Supplementary Note: Sequence Changes in a Helical Minibinder against a Mesorhizobium Carrier Domain-Containing Protein

The starting design is a 63-residue minibinder, mostly helical, modelled against a carrier domain-containing protein from Mesorhizobium sp. Carrier domains typically hold a phosphopantetheine arm on a conserved serine. All structures and outcomes described here come from computation; no experiment has tested any of them.

Target sequence: MGGMKLIREVYTGVDWPLLDSFGEHRPSRLMQDQVTEAIYAAIEEVNLQLPHEQRLEKSLQTRFFGPDGSGLDSLGLVNLIVLVEQKVEEHAGKSISLVNDEVMSLSDSPFESVAKLSNFITSQLQS

Starting binder sequence: MKKKEKRKEFFKELLYYYKLFKEFLKNPDSFEEVLAEIYEEDPEAARKMVRIALFILRSRERR

Predicted complex (target, then binder):
């Protein structure tokens, strides 16, 4: 947890690190972190439009909507999704569209939480 | 009533609004007629759409 990140600063991104005890490919984690930060930036902008008691936390576990209607309504979620697309475009240099008929018919929606959305966007950027 | 039905309605609304906002970003004039229709049925939703549309445009300018 500590010390993660003087090494990152020195290596400036995708430089190959020393042998990594995590066993994971470093570039994939870095892209996903950037996607997660784009989602957090969109959350911050959505929160400017919400009463304090309805604001979303910037956390991987944050859910955008709940089974009993808690969280964002459909308009609020559209607002978030469009802002996320804008933030990702800023970092990736190309447009993405996260919503279509196919995605909306999935039983496991990528729009349920920050973690699911981050995984979905990262997957889209890497294909 | 059932969780499945509420979820389907939520995502149906989501897709509808998403398409409207994406068209708005390409052609802002596209909102005028649709907002008038929505205002007749649900004025609060129409007001929220206007606020969101303006916010998204301003956020895009700050890039």
């Amino acid at each position: 947890m500590g010390g993660m990140k003087l090494i990152r600063e020195v290596y400036t991104g995708v430089d190959w690190p020393l042998l990594d005890s995590f066993g994971e490919h470093r570039p994939s984690r870095l892209m996903q972190d950037q996607v997660t930060e784009a989602i957090y930036a969109a959350i911050e902008e959505v929160n400017l439009q919400l009463p304090h008691e309805q604001r979303l936390e910037k956390s991987l576990q944050t859910r955008f909507f709940g089974p009993d209607g808690s969280g964002l309504d459909s308009l609020g979620l559209v607002n978030l999704i469009v802002l996320v697309e804008q933030k990702v475009e800023e970092h990736a240099g190309k447009s993405i569209s996260l919503v279509n008929d196919e995605v909306m018919s999935l039983s496991d929606s990528p729009f349920e939480s920050v973690a699911k959305l981050s995984n979905f966007i990262t997957s889209q950027l890497q294909s | 009533m059932k969780k499945k039905e509420k979820r389907k309605e939520f995502f149906k609304e989501l897709l509808y609004y998403y398409k409207l906002f994406k068209e708005f970003l390409k052609n802002p004039d596209s909102f005028e007629e649709v907002l008038a229709e929505i205002y007749e049925e649900d004025p609060e939703a129409a007001r929220k759409m206007v606020r969101i549309a303006l916010f998204i445009l301003r956020s895009r300018e700050r890039r």

The binder lies on the target through two of its helices. Helix 1 carries most of the contact. Near its beginning, R7 pairs with target E112 and F10 and F11 meet target F65; further along, L14, Y17, Y18 and F21 cover a greasy stretch of the target that includes L75, L77, V78, I81 and V82. Y18 also hydrogen-bonds to target E85, which forms a salt bridge with binder K22. Helix 3 adds K48, beside target D73, then M49, I52, F55 and I56 over further nonpolar surface, and S59 and R60 near target E45 and Q86. Helix 2 makes no steady contact. In each round, mutations are made together on the working design, which is the best design so far.

1. Round 1 applies Y18R in the middle of helix 1, R60S late in helix 3 and R63M at the C-terminus. The combined binding outlook is strongly negative by prediction, so the working design stays as it is. Y18 originally packs against target I81, V82, E85 and V99 and hydrogen-bonds to E85, while R60 lies on target Q86 and R63 on target E90. With the three mutations, the model no longer places the binder reliably, so individual contacts cannot be compared. A likely contributor is the loss of an aromatic ring from a largely nonpolar pocket, although the other two changes may share the blame.

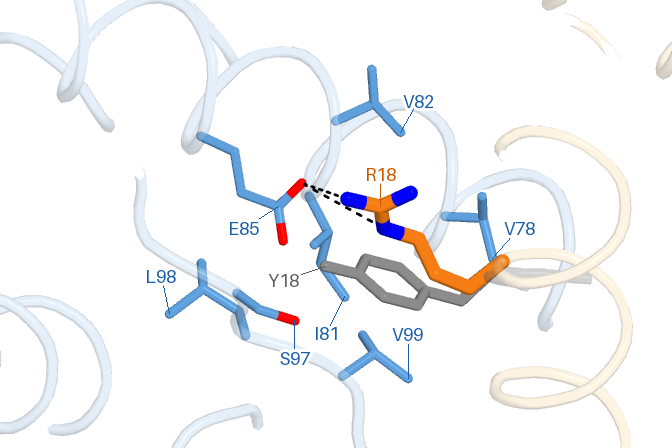
Close-up of Y18R, with the old side chain in gray, the new one in orange and target residues V78, I81, V82, E85, S97, L98 and V99 in blue. Each close-up shows one of several predicted models, with close polar atoms joined by dashes; only those that persist from model to model count as bonds in the text.

2. Round 2 combines L15N and K19Y on helix 1 with I52K on helix 3. The predicted effect on binding is negative, and large; the working design is kept. L15 packs on target N100 and M104, and N15 keeps only M104. K19 merely grazes target D101, and Y19 finds no lasting partner. K52 still lies against target L75 and N79, as I52 does, but it probably pays a cost for placing a charge beside leucine. The contacts do not show which mutation matters most.

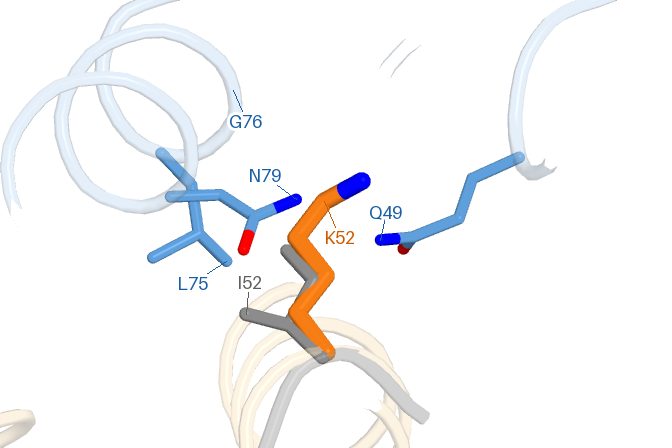
Close-up of I52K, with target residues Q49, L75, G76 and N79.

3. Round 3 tests Y18F, R60Y and R63N. The model lists their joint effect on binding as unfavorable, though less severely than in the previous round, and none is carried forward. F18 retains the nonpolar contacts of Y18 and adds target V78, but it has no hydroxyl and loses the hydrogen bond to target E85. Y60 still covers target Q86, whereas N63 only grazes Q86 and E90. Losing that polar contact at position 18 plausibly contributes, as do small losses from neighboring L15, Y17 and F21.

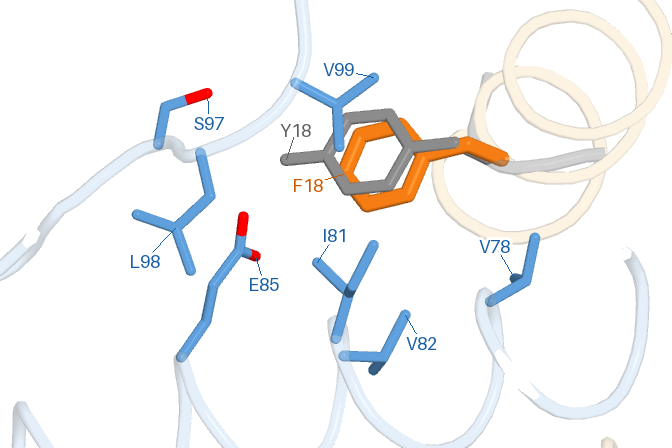
Close-up of Y18F, with target residues V78, I81, V82, E85, S97, L98 and V99.

4. Round 4 introduces F11I on helix 1, and R51K and F55Y on helix 3. With these applied, binding to the target is presumably reduced, by a plain margin, and the working design remains in place. F11 spans target F65, M104 and S109; the smaller I11 reaches only M104. Y55 keeps target Q49 but gives up E45 and L83. Position 51 has no steady target contact before or after. The shared pattern is lost coverage, probably because isoleucine lacks the breadth of an aromatic ring and tyrosine brings a polar group to the F55 site.

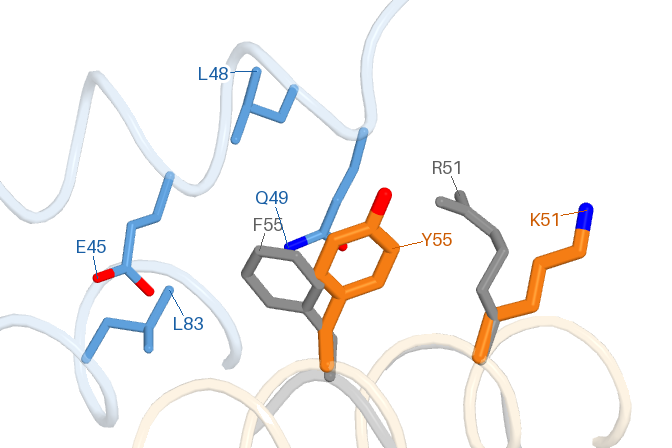
Close-up of F55Y and R51K, with target residues E45, L48, Q49 and L83.

5. Round 5 brings together R7I near the start of helix 1, Y18W in its middle and A45I at the beginning of helix 3. The predicted binding outlook is negative, again by a plain margin, and the mutations are dropped. R7 hydrogen-bonds to the backbone of target S107 and forms a salt bridge with target E112; I7 has neither and only brushes F65. W18 fills the same nonpolar pocket and touches V78 as well, but the hydrogen bond to target E85 is gone. I45 touches target L75 as lightly as A45 does. Lost polar pairing is a reasonable explanation, shared between positions 7 and 18.

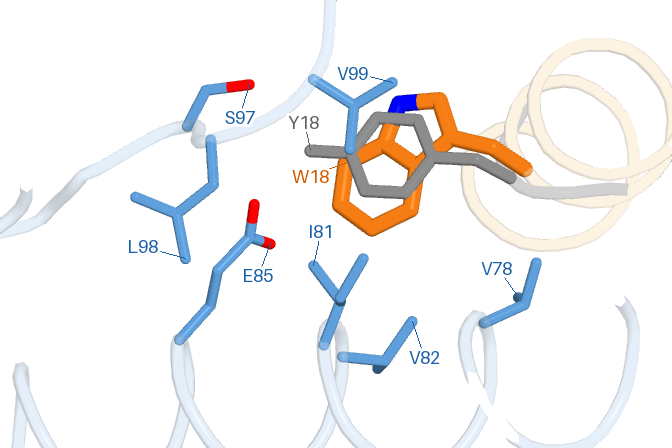
Close-up of Y18W, with target residues V78, I81, V82, E85, S97, L98 and V99.

6. Round 6 pairs F10I and L14Q, one helical turn apart on helix 1, with A45V on helix 3. Their effect on predicted binding is strongly negative, and the working design does not change. F10 packs on target F65, D73, S74 and L77, but I10 only skims S74. L14 lies against target L77, V78, I81 and M104, whereas Q14 keeps M104 and shifts to S74. The likely reason is that a smaller side chain and a polar one together uncover the greasy patch. V45 changes little at its own site.

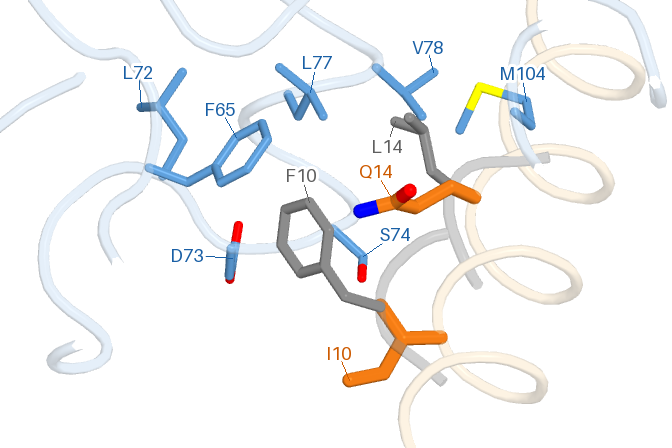
Close-up of L14Q and F10I, with target residues F65, L72, D73, S74, L77, V78 and M104.

7. Round 7 applies F11H and L15H on helix 1 and K48M on helix 3. The model rates the set as heavily unfavorable for binding, and it is set aside. H11 holds target M104 but leaves F65 and S109. H15 actually gains contacts, reaching target V99 and D101, with a hydrogen bond to D101. M48 cannot replace the salt bridge between K48 and target D73, because methionine carries no charge. That lost pairing and the weaker cover at position 11 may outweigh the gains at position 15.

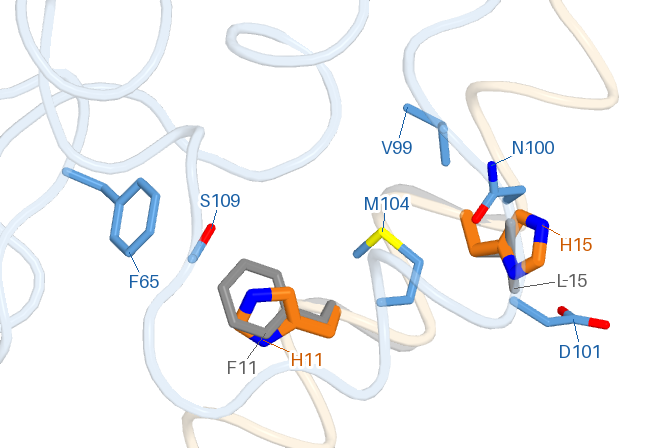
Close-up of L15H and F11H, with target residues F65, V99, N100, D101, M104 and S109.

8. Round 8 changes three helix 1 residues: E13R, Y17N and Y18Q. With all three applied, binding is presumably much reduced, and the working design carries on without them. E13 hydrogen-bonds to target S74, Y17 packs on target S74, L75 and V78, and Y18 fills the pocket around I81 and V82. The altered binder has no dependable modelled placement, so its new contacts cannot be read. Replacing two neighboring aromatic rings with small or flexible polar groups probably strips away much of the nonpolar cover.

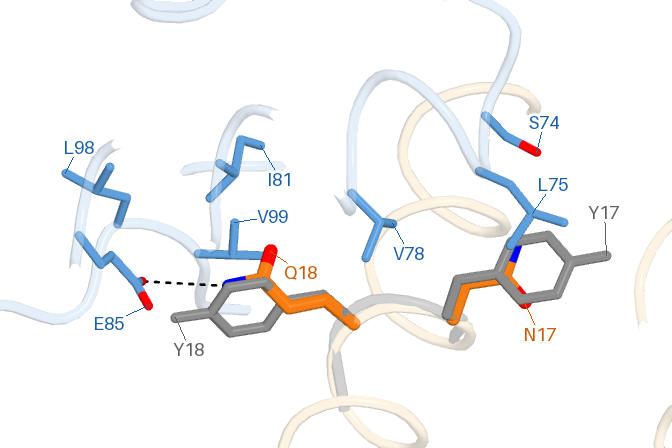
Close-up of Y18Q and Y17N, with target residues S74, L75, V78, I81, E85, L98 and V99.

9. Round 9 combines Y18D, K19R and K22Y, all on helix 1. The binding outlook is strongly negative by prediction, and the design in hand is retained. Y18 and K22 both engage target E85, the first by a hydrogen bond and the second by a salt bridge. D18 would bring a negative charge toward that same glutamate, and Y22 has no positive charge to offer it. Repulsion and lost pairing are therefore plausible causes, but the binder's position becomes too uncertain to confirm either.

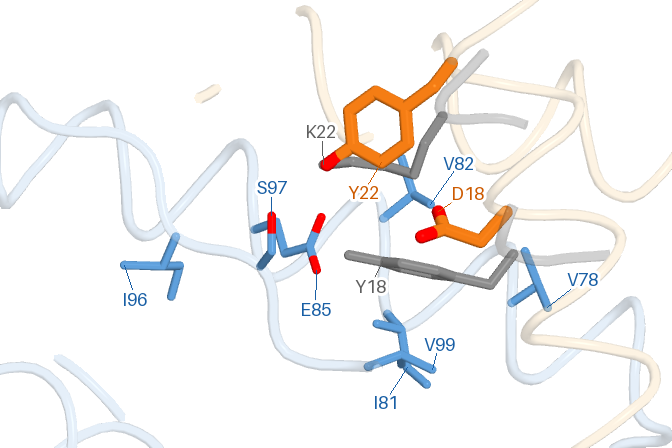
Close-up of Y18D and K22Y, with the variant laid onto the earlier design's pose and target residues V78, I81, V82, E85, I96, S97 and V99.

10. Round 10 makes F10A on helix 1 and R51M and I52H on helix 3. The predicted effect on binding is negative and large, so nothing is carried forward. A10 has no steady target contact in place of F10's packing on F65, D73, S74 and L77. H52 keeps target L75 and N79 and even gains a hydrogen bond to Q49, while M51 just reaches Q49. The extra polar contact does not rescue the set; the nearly bare site at position 10 is the likelier weakness.

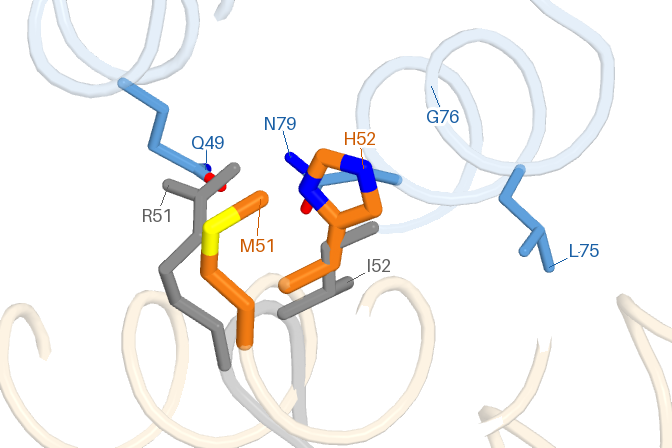
Close-up of I52H and R51M, with target residues Q49, L75, G76 and N79.

11. Round 11 tests R7W, A45I and R63Y, at the start of helix 1, the start of helix 3 and the C-terminus. The model lists their effect on binding as essentially null, and the working design is kept. W7 gives up the polar contacts of R7 with target S107 and E112 but packs on F65. Y63 remains on target E90, and I45 still only touches L75. Binder R62 also gains a salt bridge with target E45. Aromatic packing may compensate for the lost charge pairing at position 7, with help from R62.

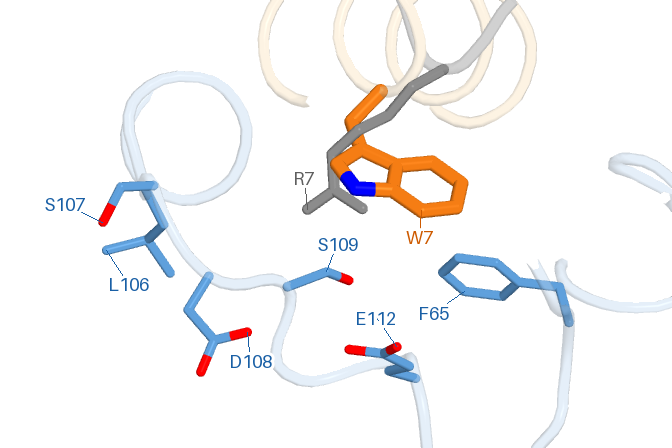
Close-up of R7W, with target residues F65, L106, S107, D108, S109 and E112.

12. Round 12 places F10R and K22L on helix 1 and I56T on helix 3. With these mutations, binding is presumably reduced by a large margin, and the working design stands. F10 sits against target F65 and L77, K22 pairs with target E85, and I56 packs on target V82. No trustworthy arrangement emerges for the altered binder. The changes put charge where an aromatic ring was, remove charge where a partner waits and add polarity beside valine, so each is a plausible source of loss.

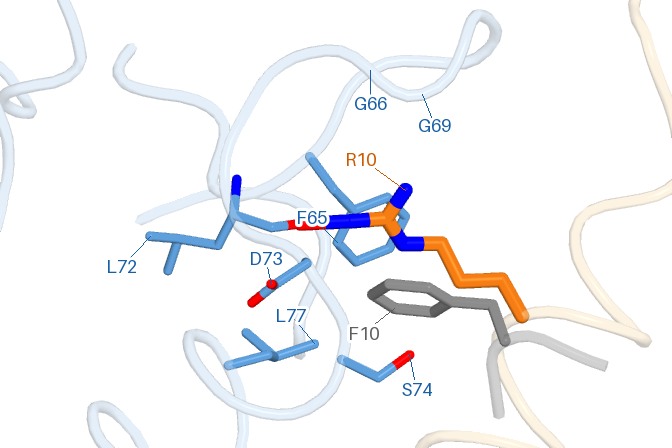
Close-up of F10R, with target residues F65, G66, G69, L72, D73, S74 and L77.

13. Round 13 applies Y17F and K22D on helix 1 and R60M on helix 3. The predicted binding outlook is again strongly negative, and the mutations are not retained. F17 still packs on target S74 and L75 but no longer on V78. D22 has no steady contact, and the salt bridge between K22 and target E85 disappears. M60 only grazes target Q86. The charge reversal at position 22 offers the simplest explanation, since aspartate and glutamate repel, though the round does not isolate it.

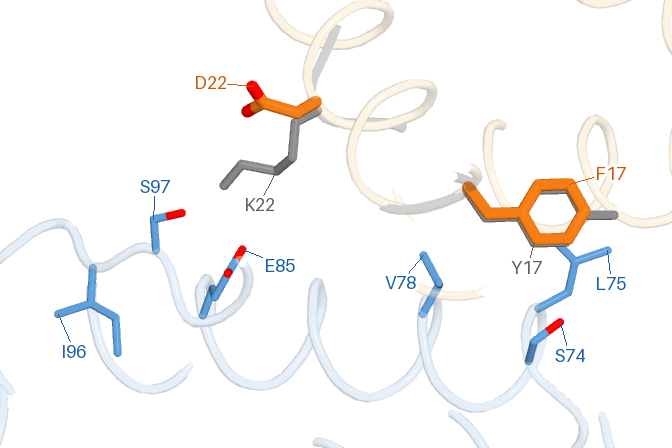
Close-up of Y17F and K22D, with target residues S74, L75, V78, E85, I96 and S97.

14. Round 14 returns to Y18F and F55Y and adds S59R, late in helix 3. Their joint effect on predicted binding is strongly negative, leaving the working design untouched. F18 now packs only on target V99, and K22 loses its salt bridge with E85. Y55 hydrogen-bonds to target E45 and keeps L83. R59 gains a salt bridge with target E90 but lies near the like-charged K87 and loses the hydrogen bond that S59 makes to E45. The gains probably do not repay the emptied pocket around position 18.

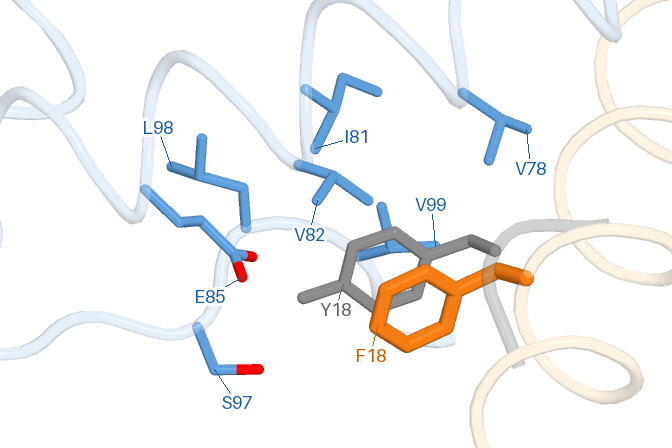
Close-up of Y18F, with target residues V78, I81, V82, E85, S97, L98 and V99.

15. Round 15 combines Y18Q, K19Y and L25Y along helix 1. The model rates them as heavily unfavorable for binding, and they are discarded. Y18 is the main contact among the three; K19 only grazes target D101, and L25 only grazes V82. The binder's placement is no longer reliable once they change. Glutamine is polar and lacks an aromatic ring, so it is probably a poor filler for the Y18 pocket, but the other two mutations cannot be excluded.

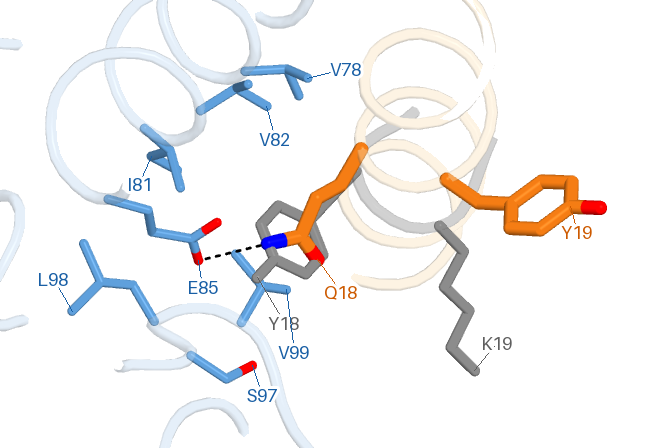
Close-up of Y18Q and K19Y, with target residues V78, I81, V82, E85, S97, L98 and V99.

16. Round 16 introduces L15E and F21L on helix 1 and I38L on helix 2. With them applied, binding to the target is presumably enhanced, and this variant becomes the working design. E15 keeps target M104 but loses N100 and sits near the like-charged D101, so its own contacts do not explain the gain. L21 trades target L75 for V82 while keeping V78, and position 38 touches nothing. Nearby, L14 gains V99 and Y18 gains V78. Better nonpolar fit around these residues is a possible reason, but the credit cannot be divided.

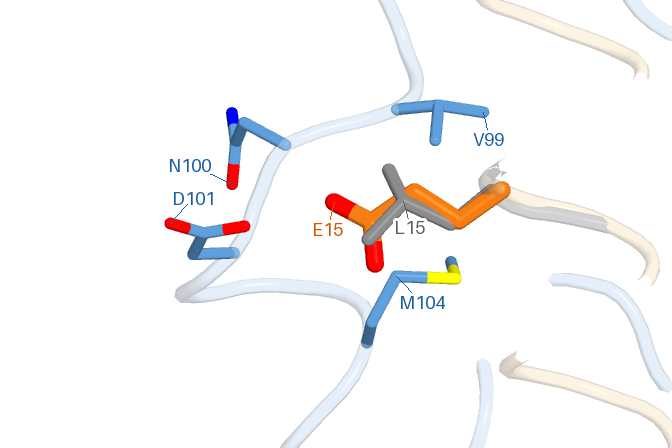
Close-up of L15E, with target residues V99, N100, D101 and M104.

17. Round 17 applies Y17A and Y18Q on helix 1 and M49V on helix 3 to the new working design. The binding outlook is strongly negative by prediction, and that design remains current. Here Y17 packs on target S74 and L75, Y18 adds hydrogen bonds to both E85 and S97 to its nonpolar contacts, and M49 covers L75. After the mutations, the modelled binder has no settled position. Losing two adjacent aromatic rings is the probable main cost, with the shorter M49V side chain a possible addition.

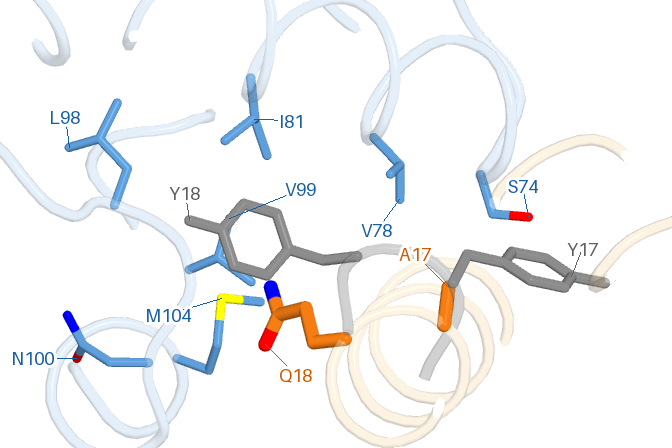
Close-up of Y18Q and Y17A, with target residues S74, V78, I81, L98, V99, N100 and M104.

18. Round 18 places K3P, E13K and L14V on helix 1. The predicted effect on binding is positive, and the variant replaces the working design. P3, like K3, has no steady target contact. K13 loses the hydrogen bond that E13 makes to target S74 and merely touches that residue. V14 is smaller than L14 and covers less, keeping V78 and adding S74. The backbone of F10 now hydrogen-bonds to target S74, which may offset part of the loss, but the contacts do not fully explain the improvement.

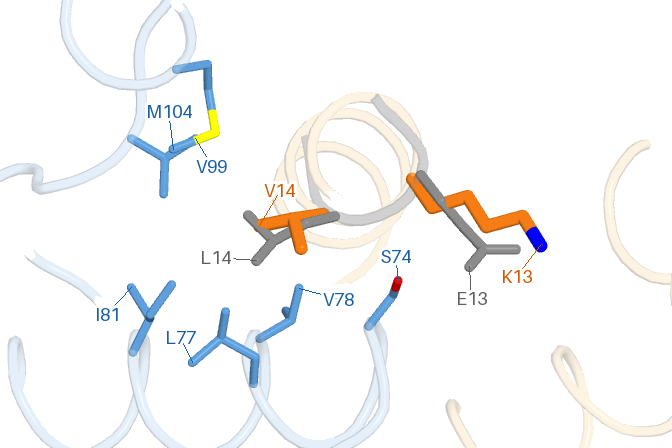
Close-up of L14V and E13K, with target residues S74, L77, V78, I81, V99 and M104.

The best design overall is the one from round 18, with K3P, E13K, L14V, L15E, F21L and I38L relative to the start. It is predicted to bind better than the starting design.

Final binder sequence: MKPKEKRKEFFKKVEYYYKLLKEFLKNPDSFEEVLAELYEEDPEAARKMVRIALFILRSRERR

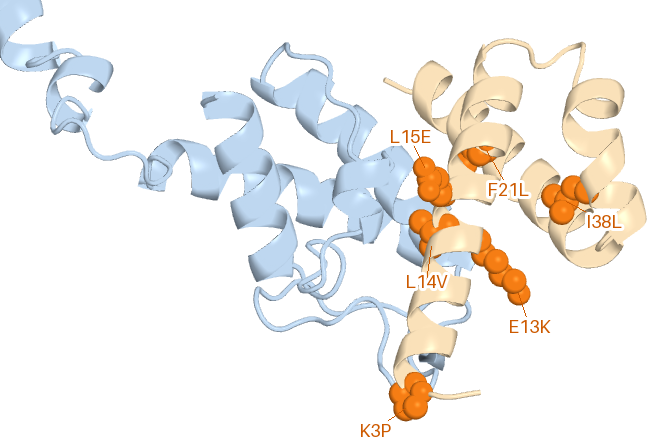
The whole final complex, with the target in pale blue, the binder in pale orange and the side chains that differ from the start shown as orange spheres.

Taken together, the predictions favor a binder that covers this target's nonpolar groove with aromatic and aliphatic side chains and answers its acidic rim with positive charge. Position 18 wants tyrosine: phenylalanine and tryptophan occur only in weaker sets, and arginine, glutamine and aspartate only in much weaker ones. Position 17 also favors tyrosine, and position 10 phenylalanine, since every set altering either scores far worse by prediction. Phenylalanine likewise looks best at position 11. Position 14 should stay aliphatic; valine appears in an improved set and glutamine in a poor one. On helix 3, nonpolar residues at 49, 52, 55 and 56 are the safer choice.

Lysine at 22 facing target E85, and lysine at 48 facing target D73, appear worth keeping. Position 7 is more tolerant, because tryptophan can apparently stand in for arginine while isoleucine fares worse. Positions 13 and 15 resist simple rules: lysine and glutamate appear there in improved sets despite weaker or like-charged contacts. The main things to avoid are polar or shrunken side chains in the groove and negative charge near E85. Because mutations were always made in groups, these remain preferences for each position rather than isolated effects.